Nanobody substitutions against PRTRC system protein C

The target is PRTRC system protein C from Chloroflexota: MTEQNPNTQPRIFKIGTTTIVEDESMSGKSLNEIKLNLQRTYPEVTHANIRETTLEDGSICYHFISRPGRKG

The starting nanobody, numbered sequentially and not by an antibody scheme: QVQLVESGGGLVQAGGSLRLSCAASGRTLSIYGMGWFRQAPGKERDIVAAIYWINDSTYYADSVKGRFTISRDNAKNTVYLQMNSLKPEDTAVYYCNARTVDSRGVLDDHSWGQGTQVTVSS

This is the structural model for those sequences.
């Protein structure tokens, strides 16, 4: 049905320098479901910490922050 | 790649109304949202309202809630800002903005119109 929040702006996902904007294929999916899909293209999100911010237009932005790896 | 043309600005008395229009052309399929910003002399450009193609969700700055309504014509890549109960502090140049993504859904660019003047007198 159409019981999605009708005033929800597209979510924004920042992975390093790349910014992904929620499209219709992501609509209604949980953050975890979206993360699983993103890690196919951006493997660094698999173990990233997620920090949430609110942009100027009220959109929620999820920053995928890679944990420092072990020093080689 | 996206061109924006604003219209509808002008001079109006306090308490009056104006309707701004912004028509997009060019690579309009890449647009995921459009909005209005305004800039008064000596001030920074501030968001006023935005509308997004996904579910027609909207955003309004607190200073305009209940007075301004953003809408779009689904067939024409045009957004409107209905401004009611105008106040002198609404005086500004109003800029249309379009936000675009590339074919992968990655944020690509912001496009801006040239601006349209709105002046609200007492």
């Amino acid at each position: 049905m159409t019981e999605q929040n009708p005033n929800t702006q597209p979510r924004i996902f920042k992975i390093g320098t790349t910014t992904i904007v929620e499209d219709e294929s992501m609509s209604g999916k949980s953050l975890n479901e979206i993360k699983l899909n993103l890690q196919r293209t951006y493997p660094e999100v698999t173990h990233a910490n997620i920090r949430e911010t609110t942009l100027e237009d009220g959109s929620i932005c999820y920053h995928f922050i890679s944990r420092p790896g072990r020093k080689g | 790649q996206v061109q924006l043309v604003e219209s509808g600005g002008g001079l109006v008395q306090a308490g009056g109304s104006l309707r701004l229009s912004c028509a997009a052309s060019g690579r309009t399929l890449s647009i995921y949202g459009m909005g209005w910003f305004r800039q008064a002399p000596g001030k920074e450009r501030d968001i006023v309202a935005a509308i997004y193609w996904i579910n027609d969700s909207t955003y309004y700055a607190d200073s305009v809630k209940g007075r301004f309504t953003i809408s779009r014509d689904n067939a024409k890549n045009t957004v409107y800002l209905q401004m009611n109960s105008l106040k002198p502090e609404d005086t500004a140049v109003y800029y249309c903005n379009a936000r675009t993504v590339d074919s992968r859904g990655v944020l690509d660019d912001h496009s801006w119109g040239q601006g349209t003047q709105v002046t609200v007198s007492s």

All structures and effects on binding described here come from a prediction model's assessment of the interface, not from measurement.

The first variant is V101S, at a CDR3 valine that rests against target V21. The result is a predicted loss, and the starting design remains the template. The model cannot place the variant reliably, perhaps because small, polar serine gives up a hydrophobic contact.

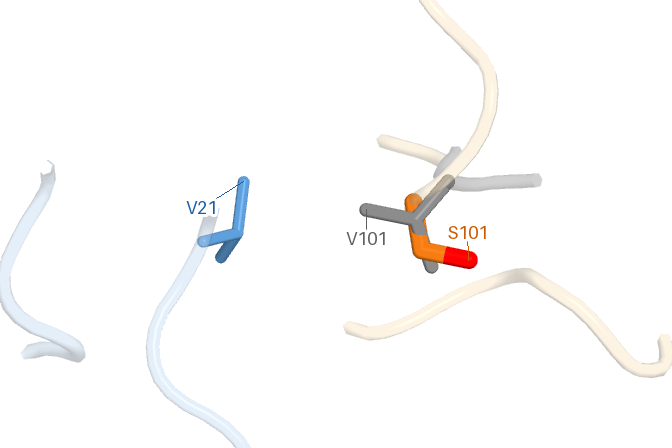
V101S overlaid on the template's pose near target V21, with the old side chain gray, the new one orange and the target blue. Each close-up shows one of several predicted models, with close polar atoms joined by dashes; the text goes by what most predictions agree on, which may be fewer bonds.

Y52H replaces a CDR2 tyrosine that lies against target Q9 and P10 and hydrogen-bonds to target D57. Predicted affinity is far lower, with no dependable binding mode. The smaller ring may cover this patch poorly.

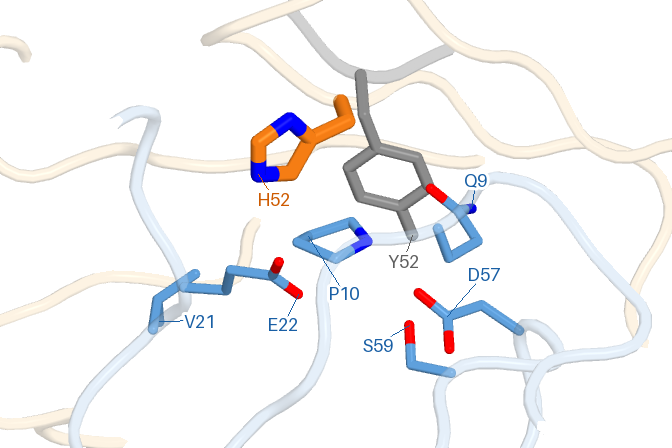
Y52H with target Q9, P10 and D57.

Y52W/G105N/L107Y changes the same tyrosine and two CDR3 residues. G105 pairs backbone to backbone with target V21, while L107 does so with target T19 and touches both. This is a better predicted binder and becomes the template. W52 lies against target Q9, P10 and D57 without the old hydrogen bond, and both backbone pairings persist. N105 adds a hydrogen bond to target D23, while Y107 loses target V21 and binder S57 loses target N7. The broader ring or the new polar contact may help, but neither is isolated.

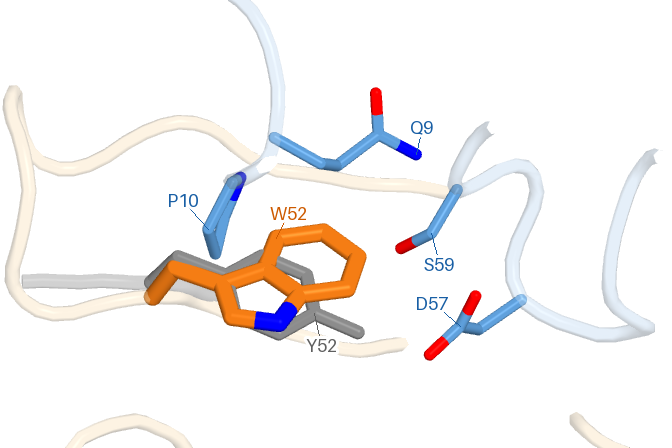
Y52W with target Q9, P10, D57 and S59.

In T58Y/Y59F/V106I, T58 has no stable partner, Y59 touches target D57 and G58 and hydrogen-bonds to the target E56 backbone, and V106 meets target T18 and I20. A large predicted loss follows. No reliable complex emerges to show which substitution is responsible.

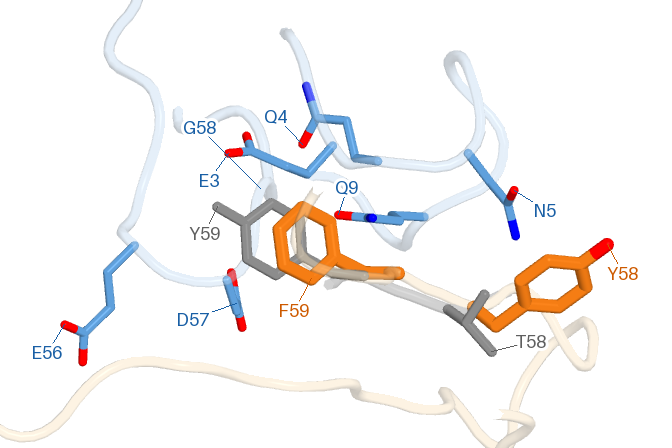
Y59F and T58Y with target Q9, E56, D57 and G58.

H110D alters a CDR3 residue with no consistent target contact. It brings a predicted gain and joins the template. D110 has no consistent partner either, and binder V106 loses target I20, so the contacts do not explain the gain.

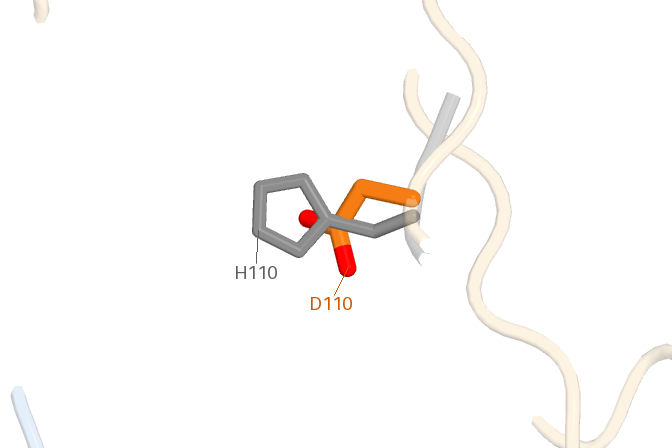
H110D, with no target residue close enough to draw.

D56F/T58Y/V106S changes two CDR2 residues that graze target N7 and Q9, respectively, and the valine against target T18. Predicted affinity is much lower. The nanobody shifts: F56 takes over target E24 from binder I54, the Y58 backbone bonds to target T8, S106 loses target T18, and binder Y59 loses target E56 and D57. The new contacts apparently do not make up for those displaced.

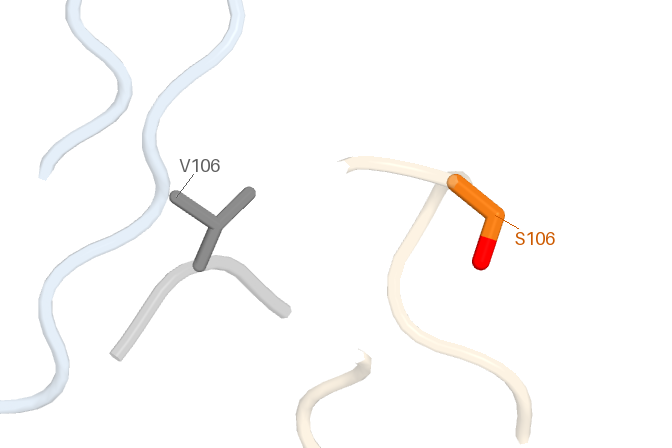
V106S, with the old binder overlaid on the new pose and no target residue close enough to draw.

V106I alone enlarges the valine touching target T18. Predicted affinity is essentially unchanged, and the template keeps valine. Isoleucine touches the same residue, so its extra carbon seems to add little.

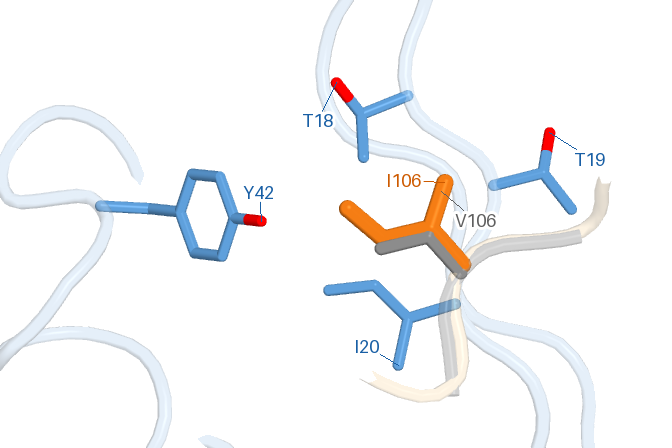
V106I with target T18, T19, I20 and Y42.

Y32I/S57H/Y59H replaces the CDR1 tyrosine on target V21, a serine that runs along target N7 to Q9 and bonds to the Q9 backbone, and the tyrosine beside target E56 to G58. The variant is a far poorer predicted binder with no trustworthy placement. Disturbing any of these patches could account for that.

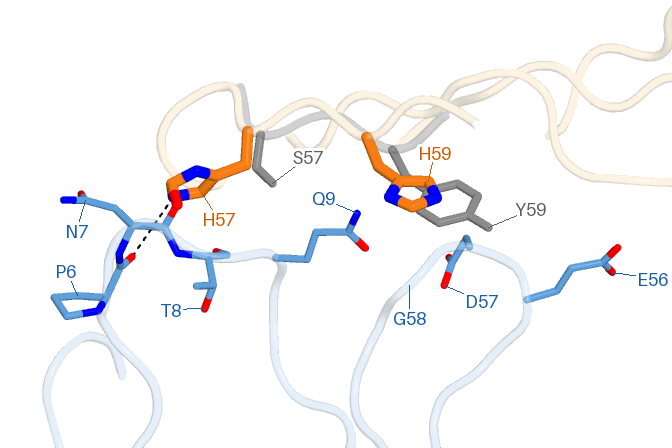
S57H and Y59H with target N7 to Q9 and E56 to G58.

Y59F removes the hydroxyl from the tyrosine that bonds to the target E56 backbone. Predicted binding holds about level, and the template stays. F59 loses that bond but still lies against target D57 and G58, suggesting that the hydroxyl is dispensable.

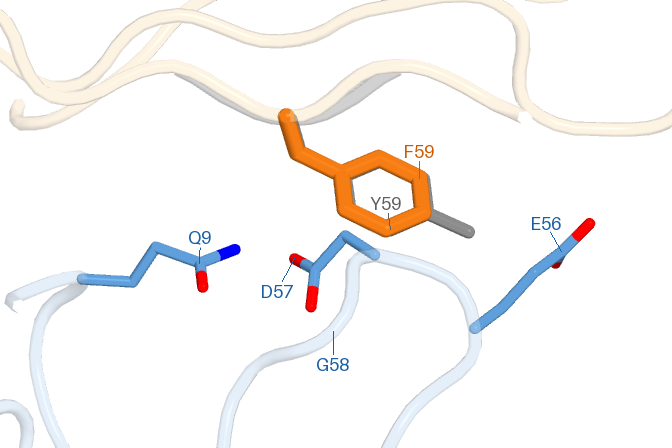
Y59F with target Q9, E56, D57 and G58.

Y32N puts a short amide in place of the ring against target V21. The predicted loss is large, and the model finds no convincing complex. Asparagine probably cannot supply the reach and nonpolar surface that suit a valine partner.

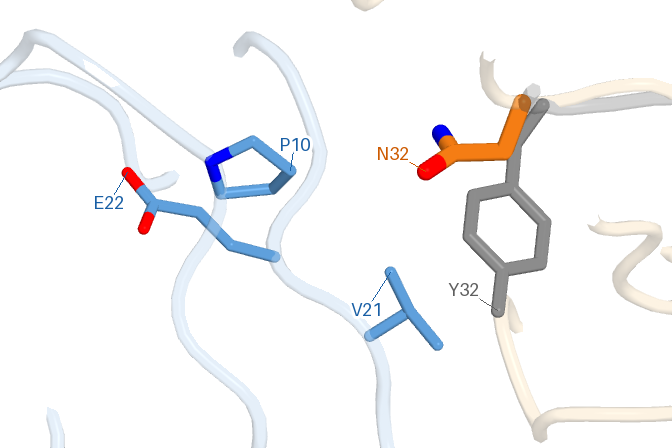
Y32N with target P10, V21 and E22.

W52K/D56T/V106N changes the tryptophan on target Q9, P10 and D57, the aspartate grazing target N7, and the valine on target T18. Predicted affinity falls sharply, and the placement is uncertain. Lysine could in principle pair with target D57, but replacing two hydrophobic side chains with polar ones may cost more.

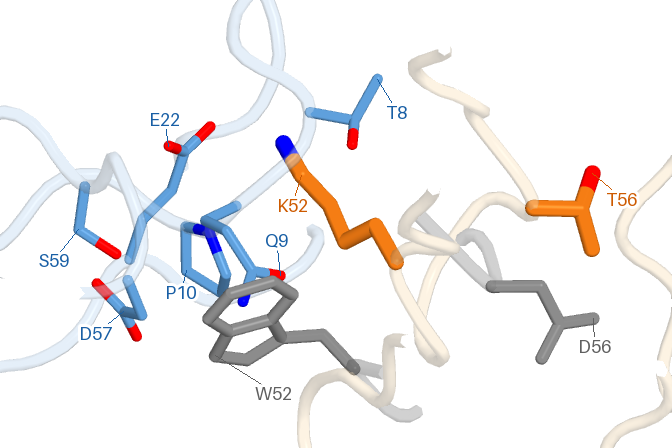
W52K and D56T with target T8, Q9, P10 and D57.

R99G/N105G/Y107L removes the CDR3 arginine that forms a salt bridge with target D57, and restores the starting residues opposite target T19, V21 and D23. This is a much poorer predicted binder, without a reliable structure. The missing salt bridge is a plausible cause, though the reversions may contribute.

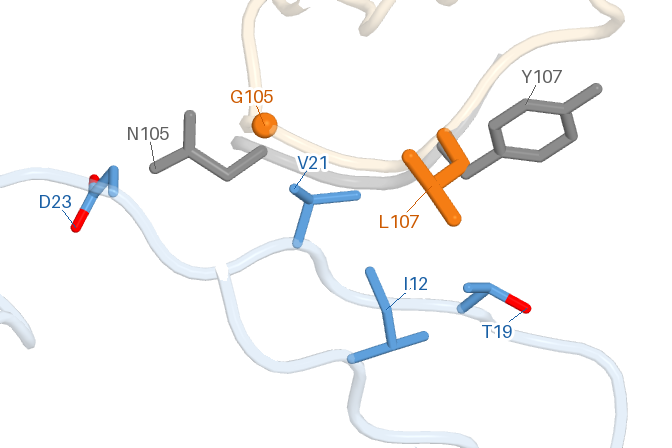
Y107L and N105G overlaid on the template's pose, with target T19, V21 and D23.

In I54M/D56N/V101D, the old isoleucine touches target P10, D23 and E24, the aspartate brushes target N7, and the valine meets target V21. The outcome is a large predicted loss with no clear binding mode. A charge beside target V21 is likely unfavorable, in keeping with V101S, but its effect is not separated from the others.

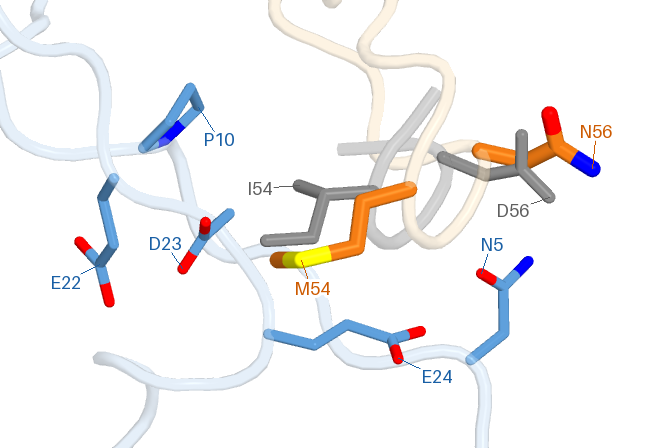
I54M and D56N with target P10, E22, D23 and E24.

N55D/V106L/Y107W alters an asparagine that touches target N7 and bonds to the target T8 backbone, along with the residues on target T18 and T19. Predicted affinity is far lower, and the model cannot settle the complex. Added negative charge near an acidic target, or extra bulk along its strand, might be responsible.

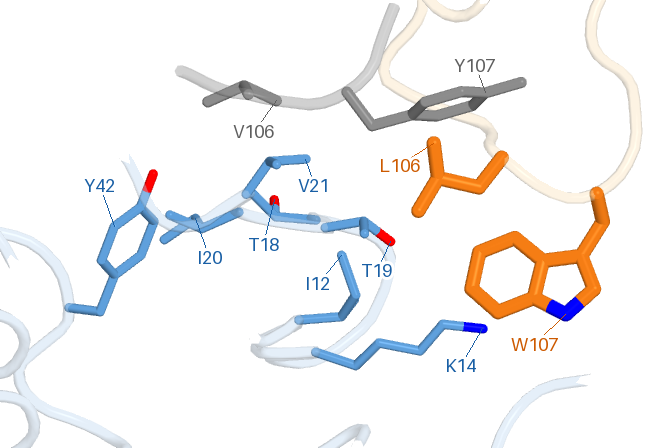
V106L and Y107W overlaid on the template's pose, with target T18 to V21.

R99G alone removes the arginine paired with target D57. It gives a large predicted loss and no dependable placement. The reversions at 105 and 107 are therefore not needed for such a drop, which points to the salt bridge as an anchor.

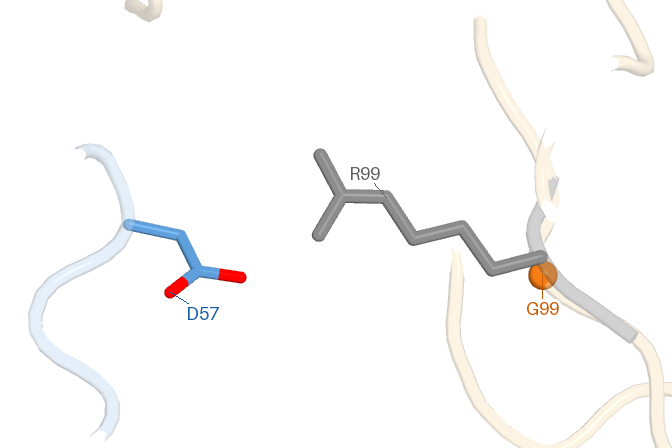
R99G overlaid on the template's pose, with target D57.

Y32N/Y59F/R104K changes the tyrosines on target V21 and target E56 to G58, plus a CDR3 arginine that just reaches target Y42. The variant is a far poorer predicted binder whose position is unresolved. Y32N does similar damage alone and is probably enough to explain this.

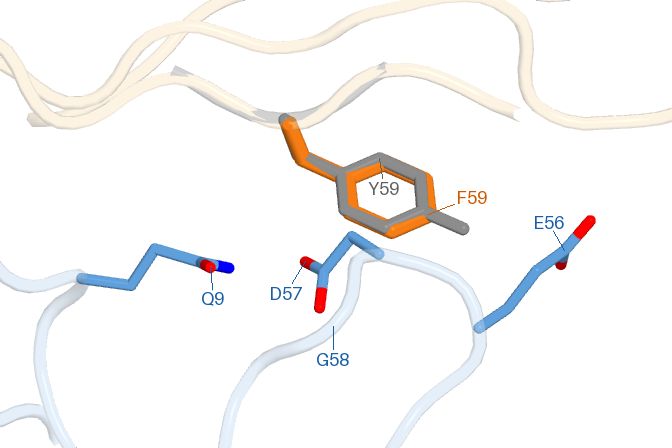
Y59F overlaid on the template's pose, with target E56, D57 and G58.

V101L lengthens the side chain against target V21. There is no appreciable predicted change, and valine stays. Leucine keeps the contact, although binder N105 loses its backbone bond to target V21 and its packing against target D23. Alongside the serine and aspartate variants, this suggests that hydrophobicity matters more here than exact shape.

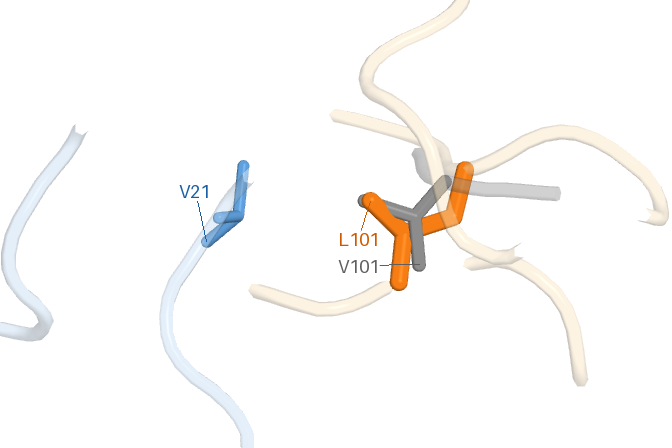
V101L with target V21.

T58Y/V106I/D108Q replaces the threonine grazing target Q9, the valine on target T18, and a CDR3 aspartate with no stable partner. Predicted affinity is higher, and all three substitutions enter the template. Contacts at these positions stay much the same and do not explain the gain. Since V106I alone is neutral, the other substitutions or the combination may be responsible.

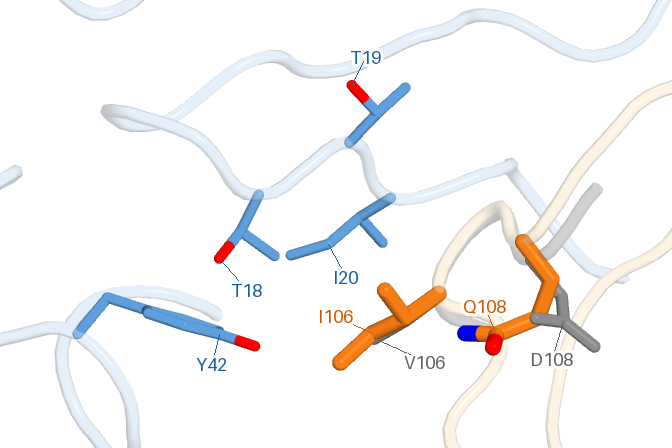
V106I and D108Q with target T18, T19, I20 and Y42.

Y59F is tried on this template, where Y59 rests against target D57 and G58. Predicted binding is about the same, so tyrosine stays. F59 keeps both contacts, again suggesting that the ring suffices. This variant contains all of T58Y/Y59F/V106I, a large predicted loss before H110D and D108Q were present, so the effect of that set appears to depend on the surrounding sequence.

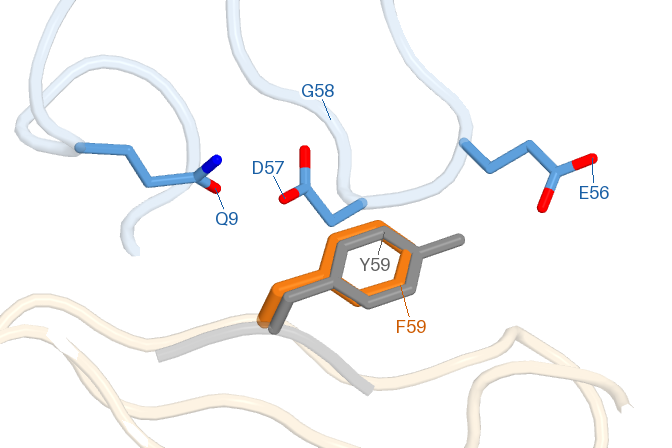
Y59F with target Q9, E56, D57 and G58.

The best design carries Y52W/T58Y/G105N/V106I/L107Y/D108Q/H110D. It is a far better predicted binder than the start, with moderate confidence in its modelled interface. Its sequence is: QVQLVESGGGLVQAGGSLRLSCAASGRTLSIYGMGWFRQAPGKERDIVAAIWWINDSYYYADSVKGRFTISRDNAKNTVYLQMNSLKPEDTAVYYCNARTVDSRNIYQDDSWGQGTQVTVSS

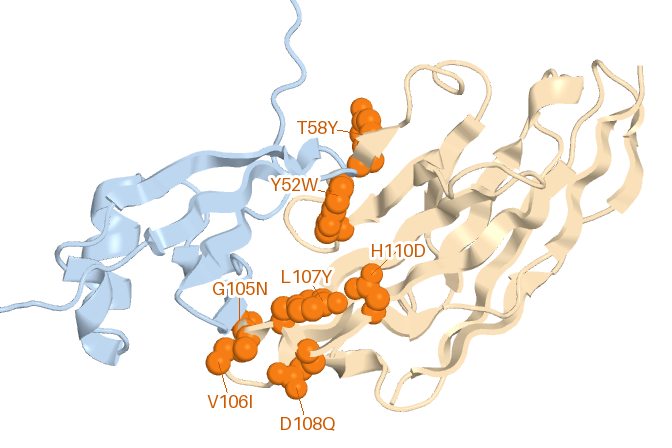
The final complex, with the target pale blue, the binder pale orange and side chains that differ from the start as orange spheres.

The predictions favor a binder that pairs R99 with target D57, covers target V21 with Y32 and a hydrophobic residue at 101, and sets a large aromatic residue at 52 against target Q9 and P10. In the best design, the CDR3 backbone at 105 and 107 pairs with the target strand at V21 and T19, N105 reaches target D23, and I54 lies against target P10 and E22 to E24. Valine or isoleucine suits binder position 106, and tyrosine or phenylalanine suits 59. Binder D110 and the Y58/I106/Q108 combination are also favored, for reasons the contacts do not reveal.

The predictions disfavor removing binder R99, shrinking the aromatic side chains at 32 or 52, and making 101 polar. Polar residues at 106 also look risky, although that evidence comes only from variants with several substitutions.